# Shaping a minibinder against a ketosteroid isomerase-like protein

The starting design is a helical minibinder of 80 residues that rests mainly its first two helices, and the loop between them, against a ketosteroid isomerase-like protein from Pseudomonadota.

Target sequence: MPKSKYAAYEAADPYFNLVRGALGDLVDGEHFFDIVADDVVYEVLYDLGWPRVIKGRTGLMAAFKGYVDNIALQSADKLITHETKTGCVIEYEVHGTILATGVKYNNRFCSIIKIENRKITHWRDYMDSHAAWSAMTGKQ

Starting binder: GLSESELDDLMIDILKEINEEEGFGIMDSFLYVAVLAILVEAKEQGKSFEEMLEAVRKKYGDKISEEELEEFARKVEERI

A model of the two together, with the target as the first chain:
């Protein structure tokens, strides 16, 4: 049997593994894409010319396909988990490289996560938008 | 020349325009921003349209189509 149907996304494994581990026993699924609901809503709250809302697991996977084509993550760390009544808030960092240029990318996130029926139903990301823009433009 | 903030706003405006015309996912923006940054720098240095294209091809020719590259370059030319 294939060992993972998500092998094409392995460049983001540090992120996927950190998030899956942070949620622990709150969710069902072995991979990040397995712990999201079919109709998950993903919000990205910064105006860099991006779609602000991505709907559905299929849409989320497409978004991450674009990510891993351009960024390889070496690590994710500095996890702080704040349990809430409806899920959790997690803070964490990612550390990676822009594949085309070799430029280092480091960012810190605060993710507000709603969990219903053992799946992520809503995910809202806050990050350092200046760090993202600097990495994307190559300006360190 | 334009300030760094004005150039950033210009690049964001181009990304929004192309997204409205053609649609692309959030994560394609890493490639497109990198391409736009090269095009803007070349234009600010006084490079010709063809020199702008070549600057991108050297780094990203295997990741961006000629059609996409020419569209991005044309939009930079219209604004700078």
């Amino acid at each position: 049997m294939p060992k993972s149907k998500y092998a094409a996304y392995e460049a983001a494994d540090p992120y996927f593994n950190l998030v899956r581990g942070a949620l622990g026993d709150l969710v069902d699924g072995e991979h990040f894409f397995d712990i999201v609901a079919d109709d998950v809503v993903y919000e990205v709250l910064y105006d860099l010319g991006w779609p602000r809302v991505i709907k559905g697991r299929t849409g989320l996977m497409a978004a991450f396909k674009g990510y891993v084509d351009n960024i390889a993550l070496q690590s994710a760390d500095k996890l702080i988990t704040h349990e809430t009544k409806t899920g959790c808030v997690i803070e964490y960092e990612v550390h990676g490289t822009i594949l085309a240029t070799g430029v280092k990318y480091n960012n810190r996130f605060c993710s507000i996560i709603k969990i219903e029926n053992r799946k992520i139903t809503h995910w809202r990301d806050y990050m350092d938008s200046h760090a993202a823009w600097s990495a994307m433009t190559g300006k360190q | 020349g334009l300030s760094e903030s004005e150039l950033d706003d210009l690049m964001i405006d181009i990304l929004k325009e192309i997204n409205e015309e053609e649609g692309f996912g959030i994560m394609d923006s890493f490639l497109y921003v990198a391409v736009l940054a090269i095009l803007v720098e070349a234009k600010e240095q006084g490079k010709s349209f063809e020199e702008m294209l070549e600057a991108v091809r050297k780094k990203y020719g295997d990741k961006i189509s000629e059609e996409e590259l020419e569209e991005f370059a044309r939009k930079v030319e219209e604004r700078i």

All structures and binding outcomes here are computed predictions, and none comes from an experiment.

On binder helix 1, Asp8, Met11, Ile12 and Leu15 gather around target Trp133, while Lys16 pairs with target Asp47. The loop's Ile26 lies against target Trp50, helix 2 sets Phe30 against a largely hydrophobic patch, and helix 3 reaches target Ala100. Each step alters the current lead, the best design up to that point. Residues belong to the binder unless marked as the target's.

## The loop and the start of helix 2

Step 1 is p.Met27Ile. Met27 lies against target Ala63, Gly66 and Tyr67, and its backbone hydrogen-bonds to target Asn70. Is the variant predicted to hold the target more tightly?

Result: Seemingly yes, and it becomes the current lead. Ile27 contacts target Phe64, Gly66, Tyr67, Asn70 and Ile71, and residues 26 and 27 both form backbone hydrogen bonds with target Ala63. The branched side chain may seat this segment more snugly.

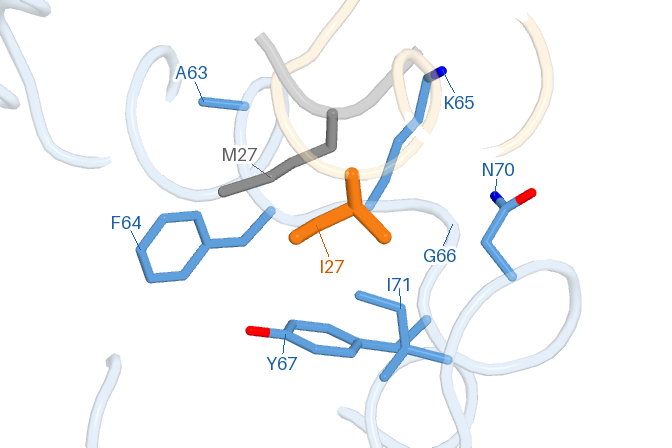
The p.Met27Ile replacement, with the old side chain gray, the new one orange, and target residues including Ala63, Phe64 and Ile71 blue. Throughout, dashed lines are the polar contacts of just the one model drawn; some don't hold up in repeat predictions, and the text doesn't count them.

Step 2 combines p.Ile26Met and p.Asp28Glu. Ile26 touches target Val44, Trp50 and Ala63; Asp28 grazes target Lys65, Gly66 and Asn70. Does predicted binding go up, go down or stay flat?

Result: Up, and both replacements are kept. Met26 additionally reaches target Phe64, and Glu28 forms a salt bridge with target Lys65. Longer reach may help at either position, but their contributions cannot be separated.

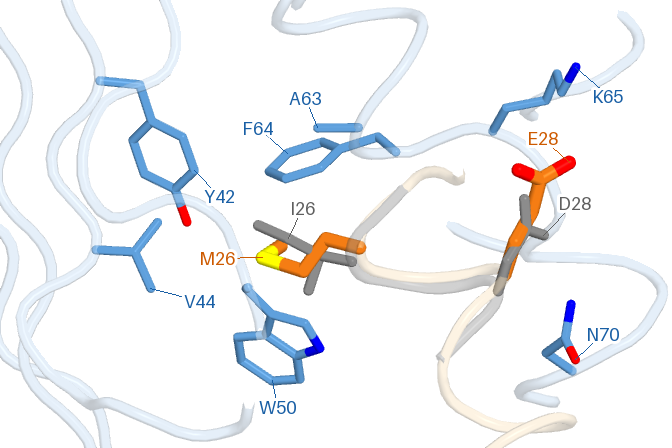
The p.Ile26Met and p.Asp28Glu replacements beside target Val44, Trp50, Phe64 and Lys65.

## Around the rim of the interface

Step 3 is p.Lys63Arg, in helix 3, where Lys63 has no lasting target contact. Is modelled binding tightened or loosened?

Result: Seemingly neither, so the current lead stands. Arg63 hydrogen-bonds to target Asn70 and the backbone of target Asp69, but Glu28 loses its salt bridge, perhaps cancelling the gain.

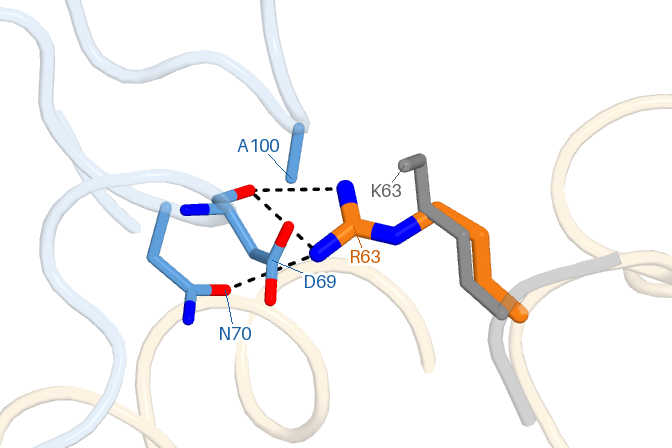
The p.Lys63Arg replacement with target Asp69, Asn70 and Ala100.

Step 4 is p.Asn19Arg, in helix 1. Asn19 just brushes target Gly49 and Pro51. Is this variant expected to be a stronger binder?

Result: No, it is predicted to bind about as well and is set aside. Arg19 hydrogen-bonds to the backbone of target Gly49 and rests on target Trp50 and Pro51. Again the Glu28 salt bridge disappears, possibly offsetting these additions.

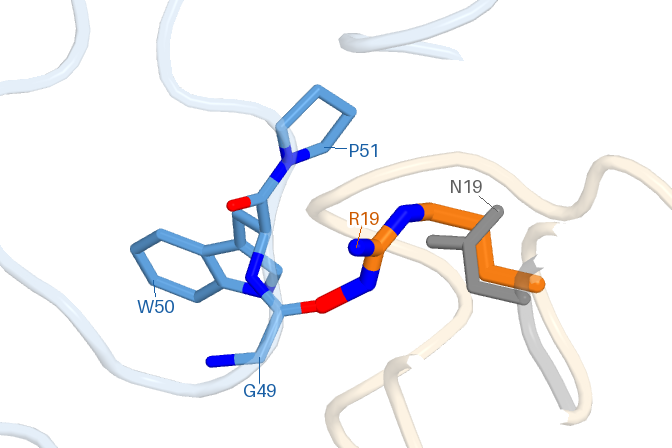
The p.Asn19Arg replacement with target Gly49, Trp50 and Pro51.

Step 5 pairs p.Lys16Arg with p.Gly25Ser. Lys16 forms a salt bridge with target Asp47 and touches target Gly49; Gly25 skims target Ala62 and Ala63. Does the pair improve or worsen predicted binding?

Result: It improves it, and both join the current lead. Arg16 keeps the same partners, while Ser25 meets target Ala63 and Lys65, hydrogen-bonding to the latter's backbone. This may anchor the loop, although neither replacement is tested alone. The gain comes despite losing the Leu15 contact with target Trp133, the Ile27 backbone bond and the Glu28 salt bridge.

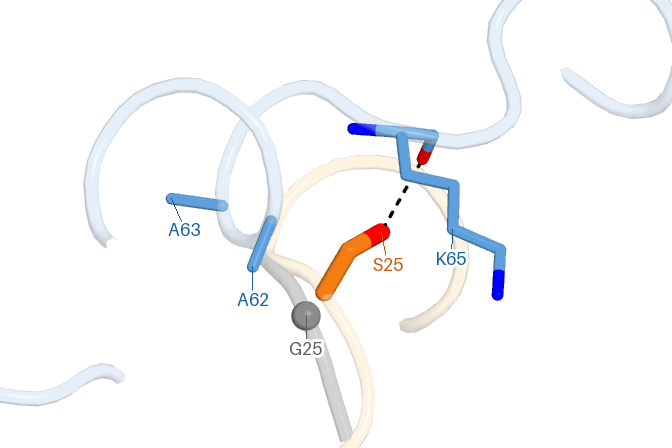
The p.Gly25Ser replacement with target Ala62, Ala63 and Lys65.

Step 6 repeats p.Asn19Arg on this new lead, where Asn19 lightly touches target Gly49, Trp50 and Pro51. Does it impair predicted binding?

Result: Yes, severely, and it is dropped. Arg19 again reaches target Gly49 and Trp50, but Arg16 loses contact with target Gly49, and Met26 with target Phe64. Two nearby arginines may compete for space, which would explain the difference from step 4.

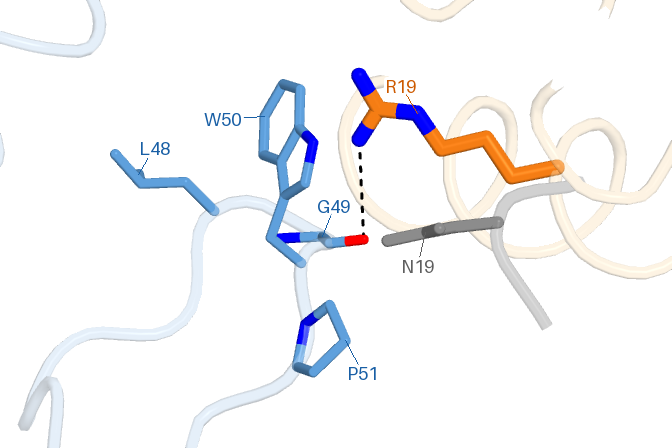
The p.Asn19Arg replacement with target Leu48, Gly49, Trp50 and Pro51.

## Helices 1 and 3, with position 28

Step 7 combines p.Ile12Glu and p.Glu28Leu. Ile12 sits against target Leu48 and Trp133; Glu28 now only grazes target Lys65 and Asn70. Does the modelled variant grip more tightly?

Result: Seemingly not; its predicted grip loosens greatly, and it is discarded. No reliable bound arrangement emerges. A charge against two hydrophobic residues is a plausible cause, though Leu28 may contribute.

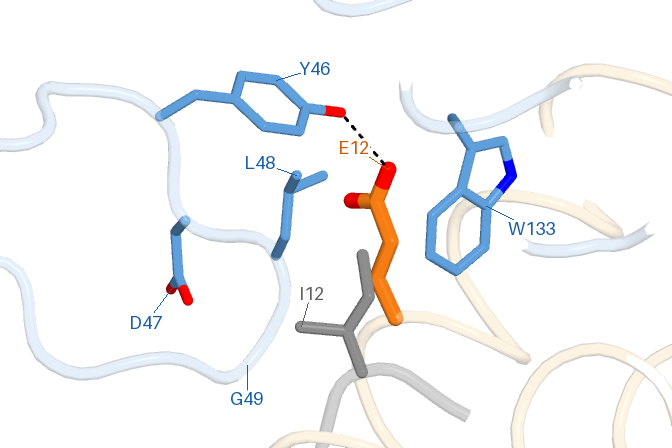
The p.Ile12Glu replacement with target residues including Leu48 and Trp133.

Step 8 is p.Arg16Met. Arg16 pairs with target Asp47 and touches target Gly49. Is predicted binding up, down or flat?

Result: Down, by a wide margin, so Arg16 stays. Met16 still touches target Gly49 but cannot form the salt bridge, suggesting that the positive charge matters here.

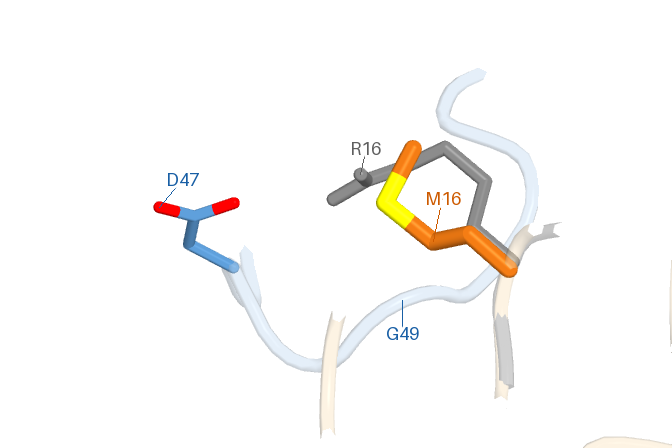
The p.Arg16Met replacement with target Asp47 and Gly49.

Step 9 returns to p.Lys63Arg, with Lys63 still lacking a steady partner. Is computed binding tightened or loosened?

Result: Neither, by the look of it, and the current lead is unchanged. Arg63 merely brushes target Asp69, Leu99 and Ala100, probably too lightly to matter.

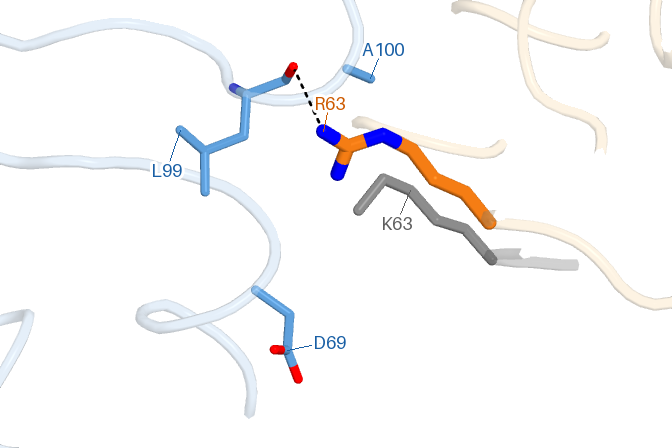
The p.Lys63Arg replacement with target Asp69, Leu99 and Ala100.

Step 10 combines p.Ile12Val and p.Glu28Asp. Ile12 contacts target Leu48 and Trp133, while Glu28 skims target Lys65 and Asn70. Is the variant predicted to bind more strongly?

Result: No, it is modelled as weaker and is not kept. Val12 retains both partners, and Asp28 hydrogen-bonds to target Asn70. Asn19 and Phe24 gain contacts, but Ser25 loses its packing against target Ala63 and Lys65. Either shortening could be responsible.

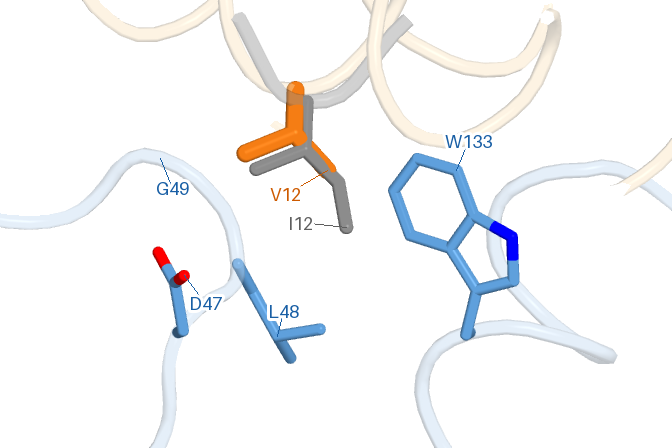
The p.Ile12Val replacement with target Asp47, Leu48, Gly49 and Trp133.

Step 11 is p.Tyr60Leu. In helix 3, Tyr60 rests on target Ala100 and hydrogen-bonds to its backbone. Does the replacement improve or worsen predicted binding?

Result: It improves it, and Leu60 enters the current lead. Leucine keeps the packing without the hydrogen bond. A smaller nonpolar side chain may fit more easily, but the contacts alone do not explain the gain.

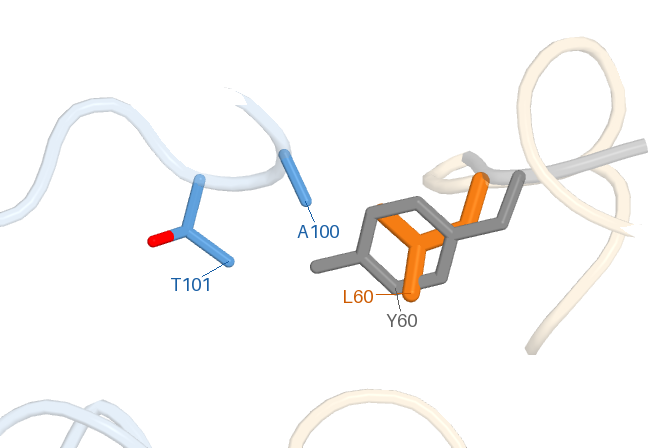
The p.Tyr60Leu replacement with target Ala100 and Thr101.

## The face of helix 2

Step 12 is p.Phe30Ser. Phe30 nestles among target Ile71, Ile98, Tyr105 and Met136. Does this impair predicted binding?

Result: Yes, greatly, and Phe30 stays. The variant cannot be placed on the target with confidence. Small, polar serine presumably leaves this hydrophobic patch uncovered.

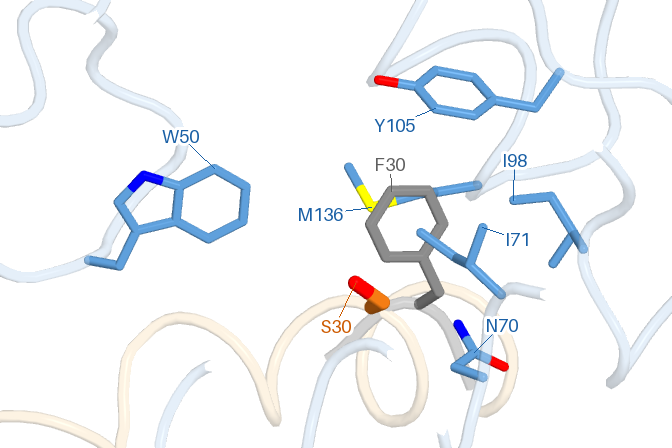
The p.Phe30Ser replacement with target residues including Ile71, Ile98, Tyr105 and Met136.

Step 13 combines p.Asp8Asn and p.Phe30Asn. Asp8 touches and hydrogen-bonds to target Trp133, and Phe30 covers the patch just described. Is a tighter hold predicted?

Result: Seemingly not; the computed grip is far looser, and neither replacement is kept. The bound position is uncertain. Another polar residue at position 30 fits the lesson of step 12, while the effect of Asn8 remains unknown.

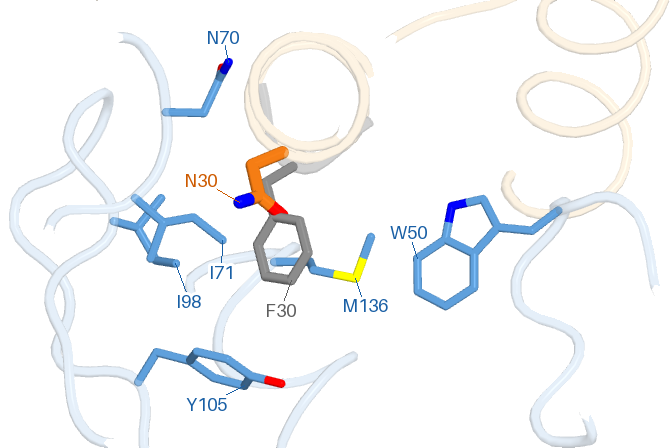
The p.Phe30Asn replacement near target Ile71, Ile98, Tyr105 and Met136, with the variant overlaid on the earlier design's pose.

Step 14 is p.Phe30Leu, replacing the same ring that meets target Ile71, Ile98, Tyr105 and Met136. Is modelled binding up, down or flat?

Result: Down, though less than with serine, and the current lead stands. Leu30 touches target Asn70, Ile71, Ile98 and Met136 but misses target Tyr105. Met26 also loses target Phe64, and Ile27 loses target Ile71. The ring's size and shape apparently matter alongside its hydrophobicity.

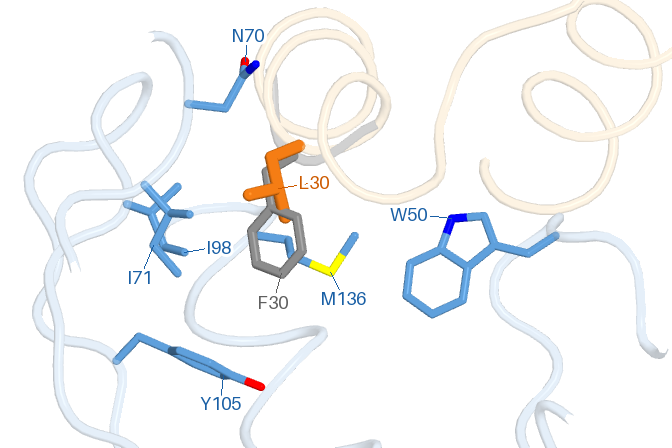
The p.Phe30Leu replacement with target residues including Asn70, Ile71 and Tyr105.

Step 15 combines p.Ile27Asp and p.Leu60Glu. Ile27 contacts target Phe64, Gly66, Tyr67 and Ile71; Leu60 contacts target Ala100. Is predicted binding tightened or loosened?

Result: Loosened sharply, by the look of it, so both are dropped. Asp27 touches only target Ala62, and Glu60 has no stable partner. Arg16 and Ser25 lose contacts while Leu15 and Phe24 gain some, suggesting a shifted binder. Either acid may be poorly suited to its nonpolar site.

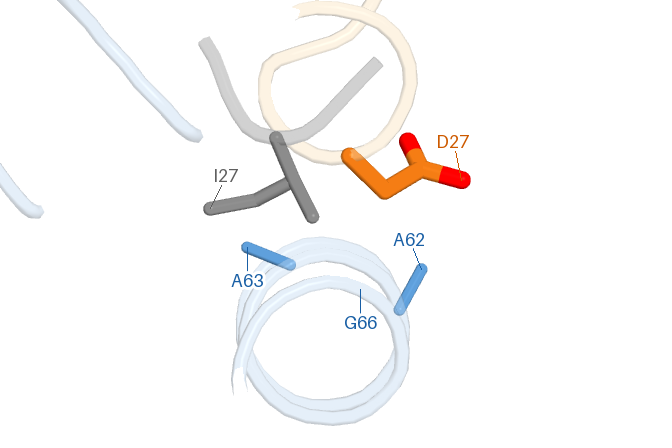
The p.Ile27Asp replacement near target Ala62, Ala63 and Gly66, with the old binder overlaid on the new pose.

## Helix 1, with positions 25 and 31

Step 16 pairs p.Arg16Lys with p.Ser25Lys. Arg16 meets target Asp47 and Gly49; Ser25 meets target Ala63 and Lys65. Is this expected to be a stronger binder?

Result: No, it is predicted to be much weaker, has no dependable placement and is discarded. Lysine at position 16 forms the salt bridge in earlier designs, so suspicion falls on Lys25, long and positive beside target Lys65, although this step does not isolate it.

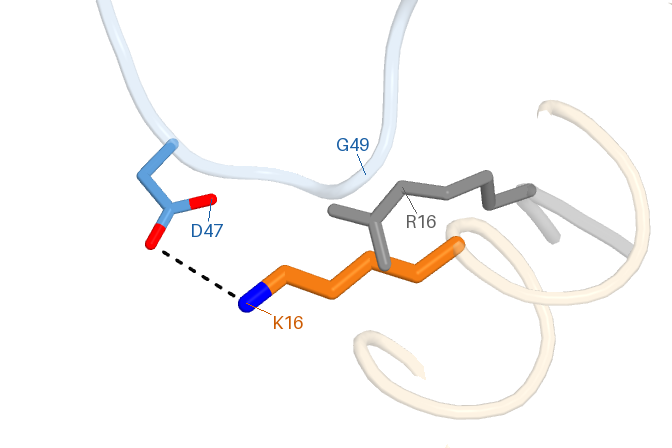
The p.Arg16Lys replacement with target Asp47 and Gly49.

Step 17 combines p.Ile12Val and p.Leu31Ser. Ile12 lies against target Leu48 and Trp133; Leu31 scarcely reaches target Asn70 and Ala100. Does the pair impair modelled binding?

Result: Yes, heavily, and it is not kept. Val12 touches only target Trp133, Ser31 hydrogen-bonds to target Asn70, and Ser29 loses its hydrogen bond to target Trp50. The drop exceeds that of step 10, which also has Val12, hinting that Leu31 plays a supporting role.

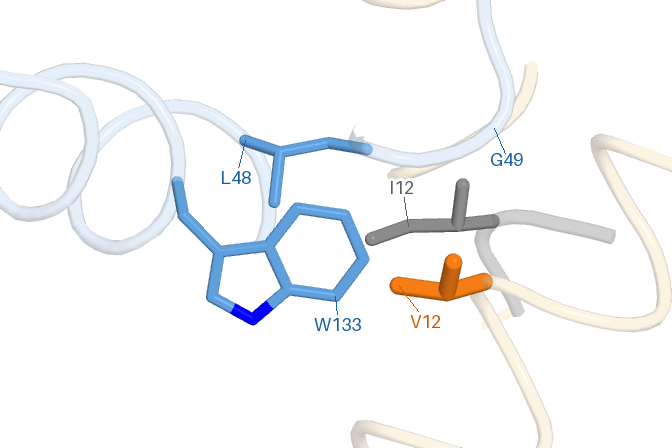
The p.Ile12Val replacement with target Leu48, Gly49 and Trp133.

Step 18 is p.Ile12Ala alone, again where Ile12 meets target Leu48 and Trp133. Is the variant predicted to hold on more tightly?

Result: Seemingly not; its modelled grip loosens, and Ile12 stays. Ala12 only grazes target Gly49 and Trp133, while Asn19 gains a hydrogen bond to the backbone of target Gly49. Alanine is probably too short to span the hydrophobic pair.

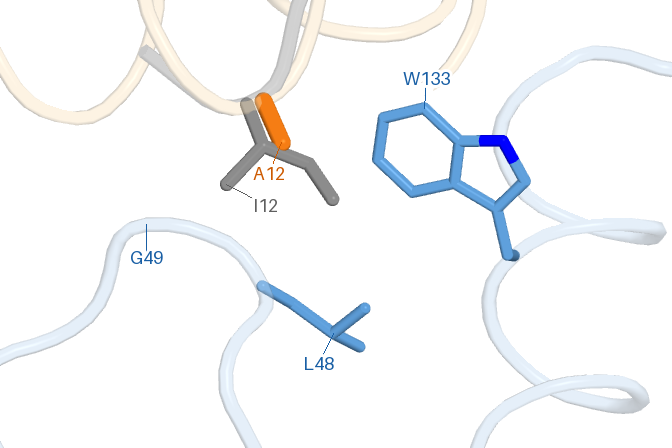
The p.Ile12Ala replacement with target Leu48, Gly49 and Trp133.

## The whole interface

The best design is the lead from step 11, carrying p.Lys16Arg, p.Gly25Ser, p.Ile26Met, p.Met27Ile, p.Asp28Glu and p.Tyr60Leu. It is predicted to bind far better than the start, with a confidently modelled interface.

Final binder: GLSESELDDLMIDILREINEEEGFSMIESFLYVAVLAILVEAKEQGKSFEEMLEAVRKKLGDKISEEELEEFARKVEERI

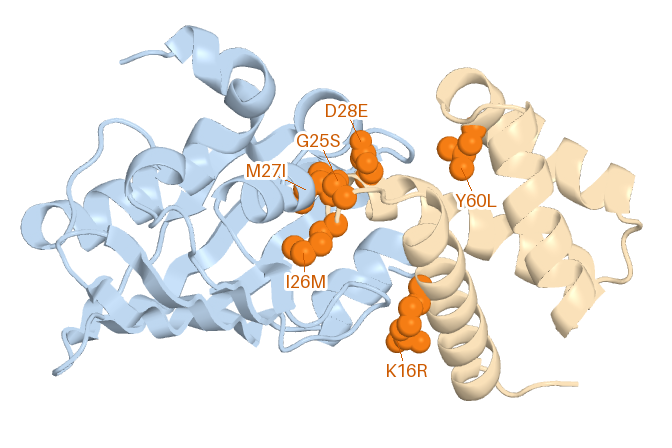
The final complex, with the target pale blue, the binder pale orange and side chains that differ from the start as orange spheres.

The predictions favor a well-filled hydrophobic centre: an aromatic ring at binder position 30 against target Ile71, Ile98, Tyr105 and Met136, and a bulky aliphatic residue at 12 against target Leu48 and Trp133. They prefer isoleucine at 27, beside Met26 at target Phe64, and leucine at 60 on target Ala100.

Around that centre, they favor a positive charge at 16 facing target Asp47. A small serine at 25 and a glutamate at 28 appear to suit target Lys65, though each arrives alongside another replacement.

They disfavor smaller or polar residues at 12 and 30, arginine at 19 in the design with Arg16 and Ser25, and the combinations containing Lys25, Ser31, or acids at 27 and 60. An extra hydrogen bond at the rim brings no predicted gain when it costs an existing salt bridge and little else changes.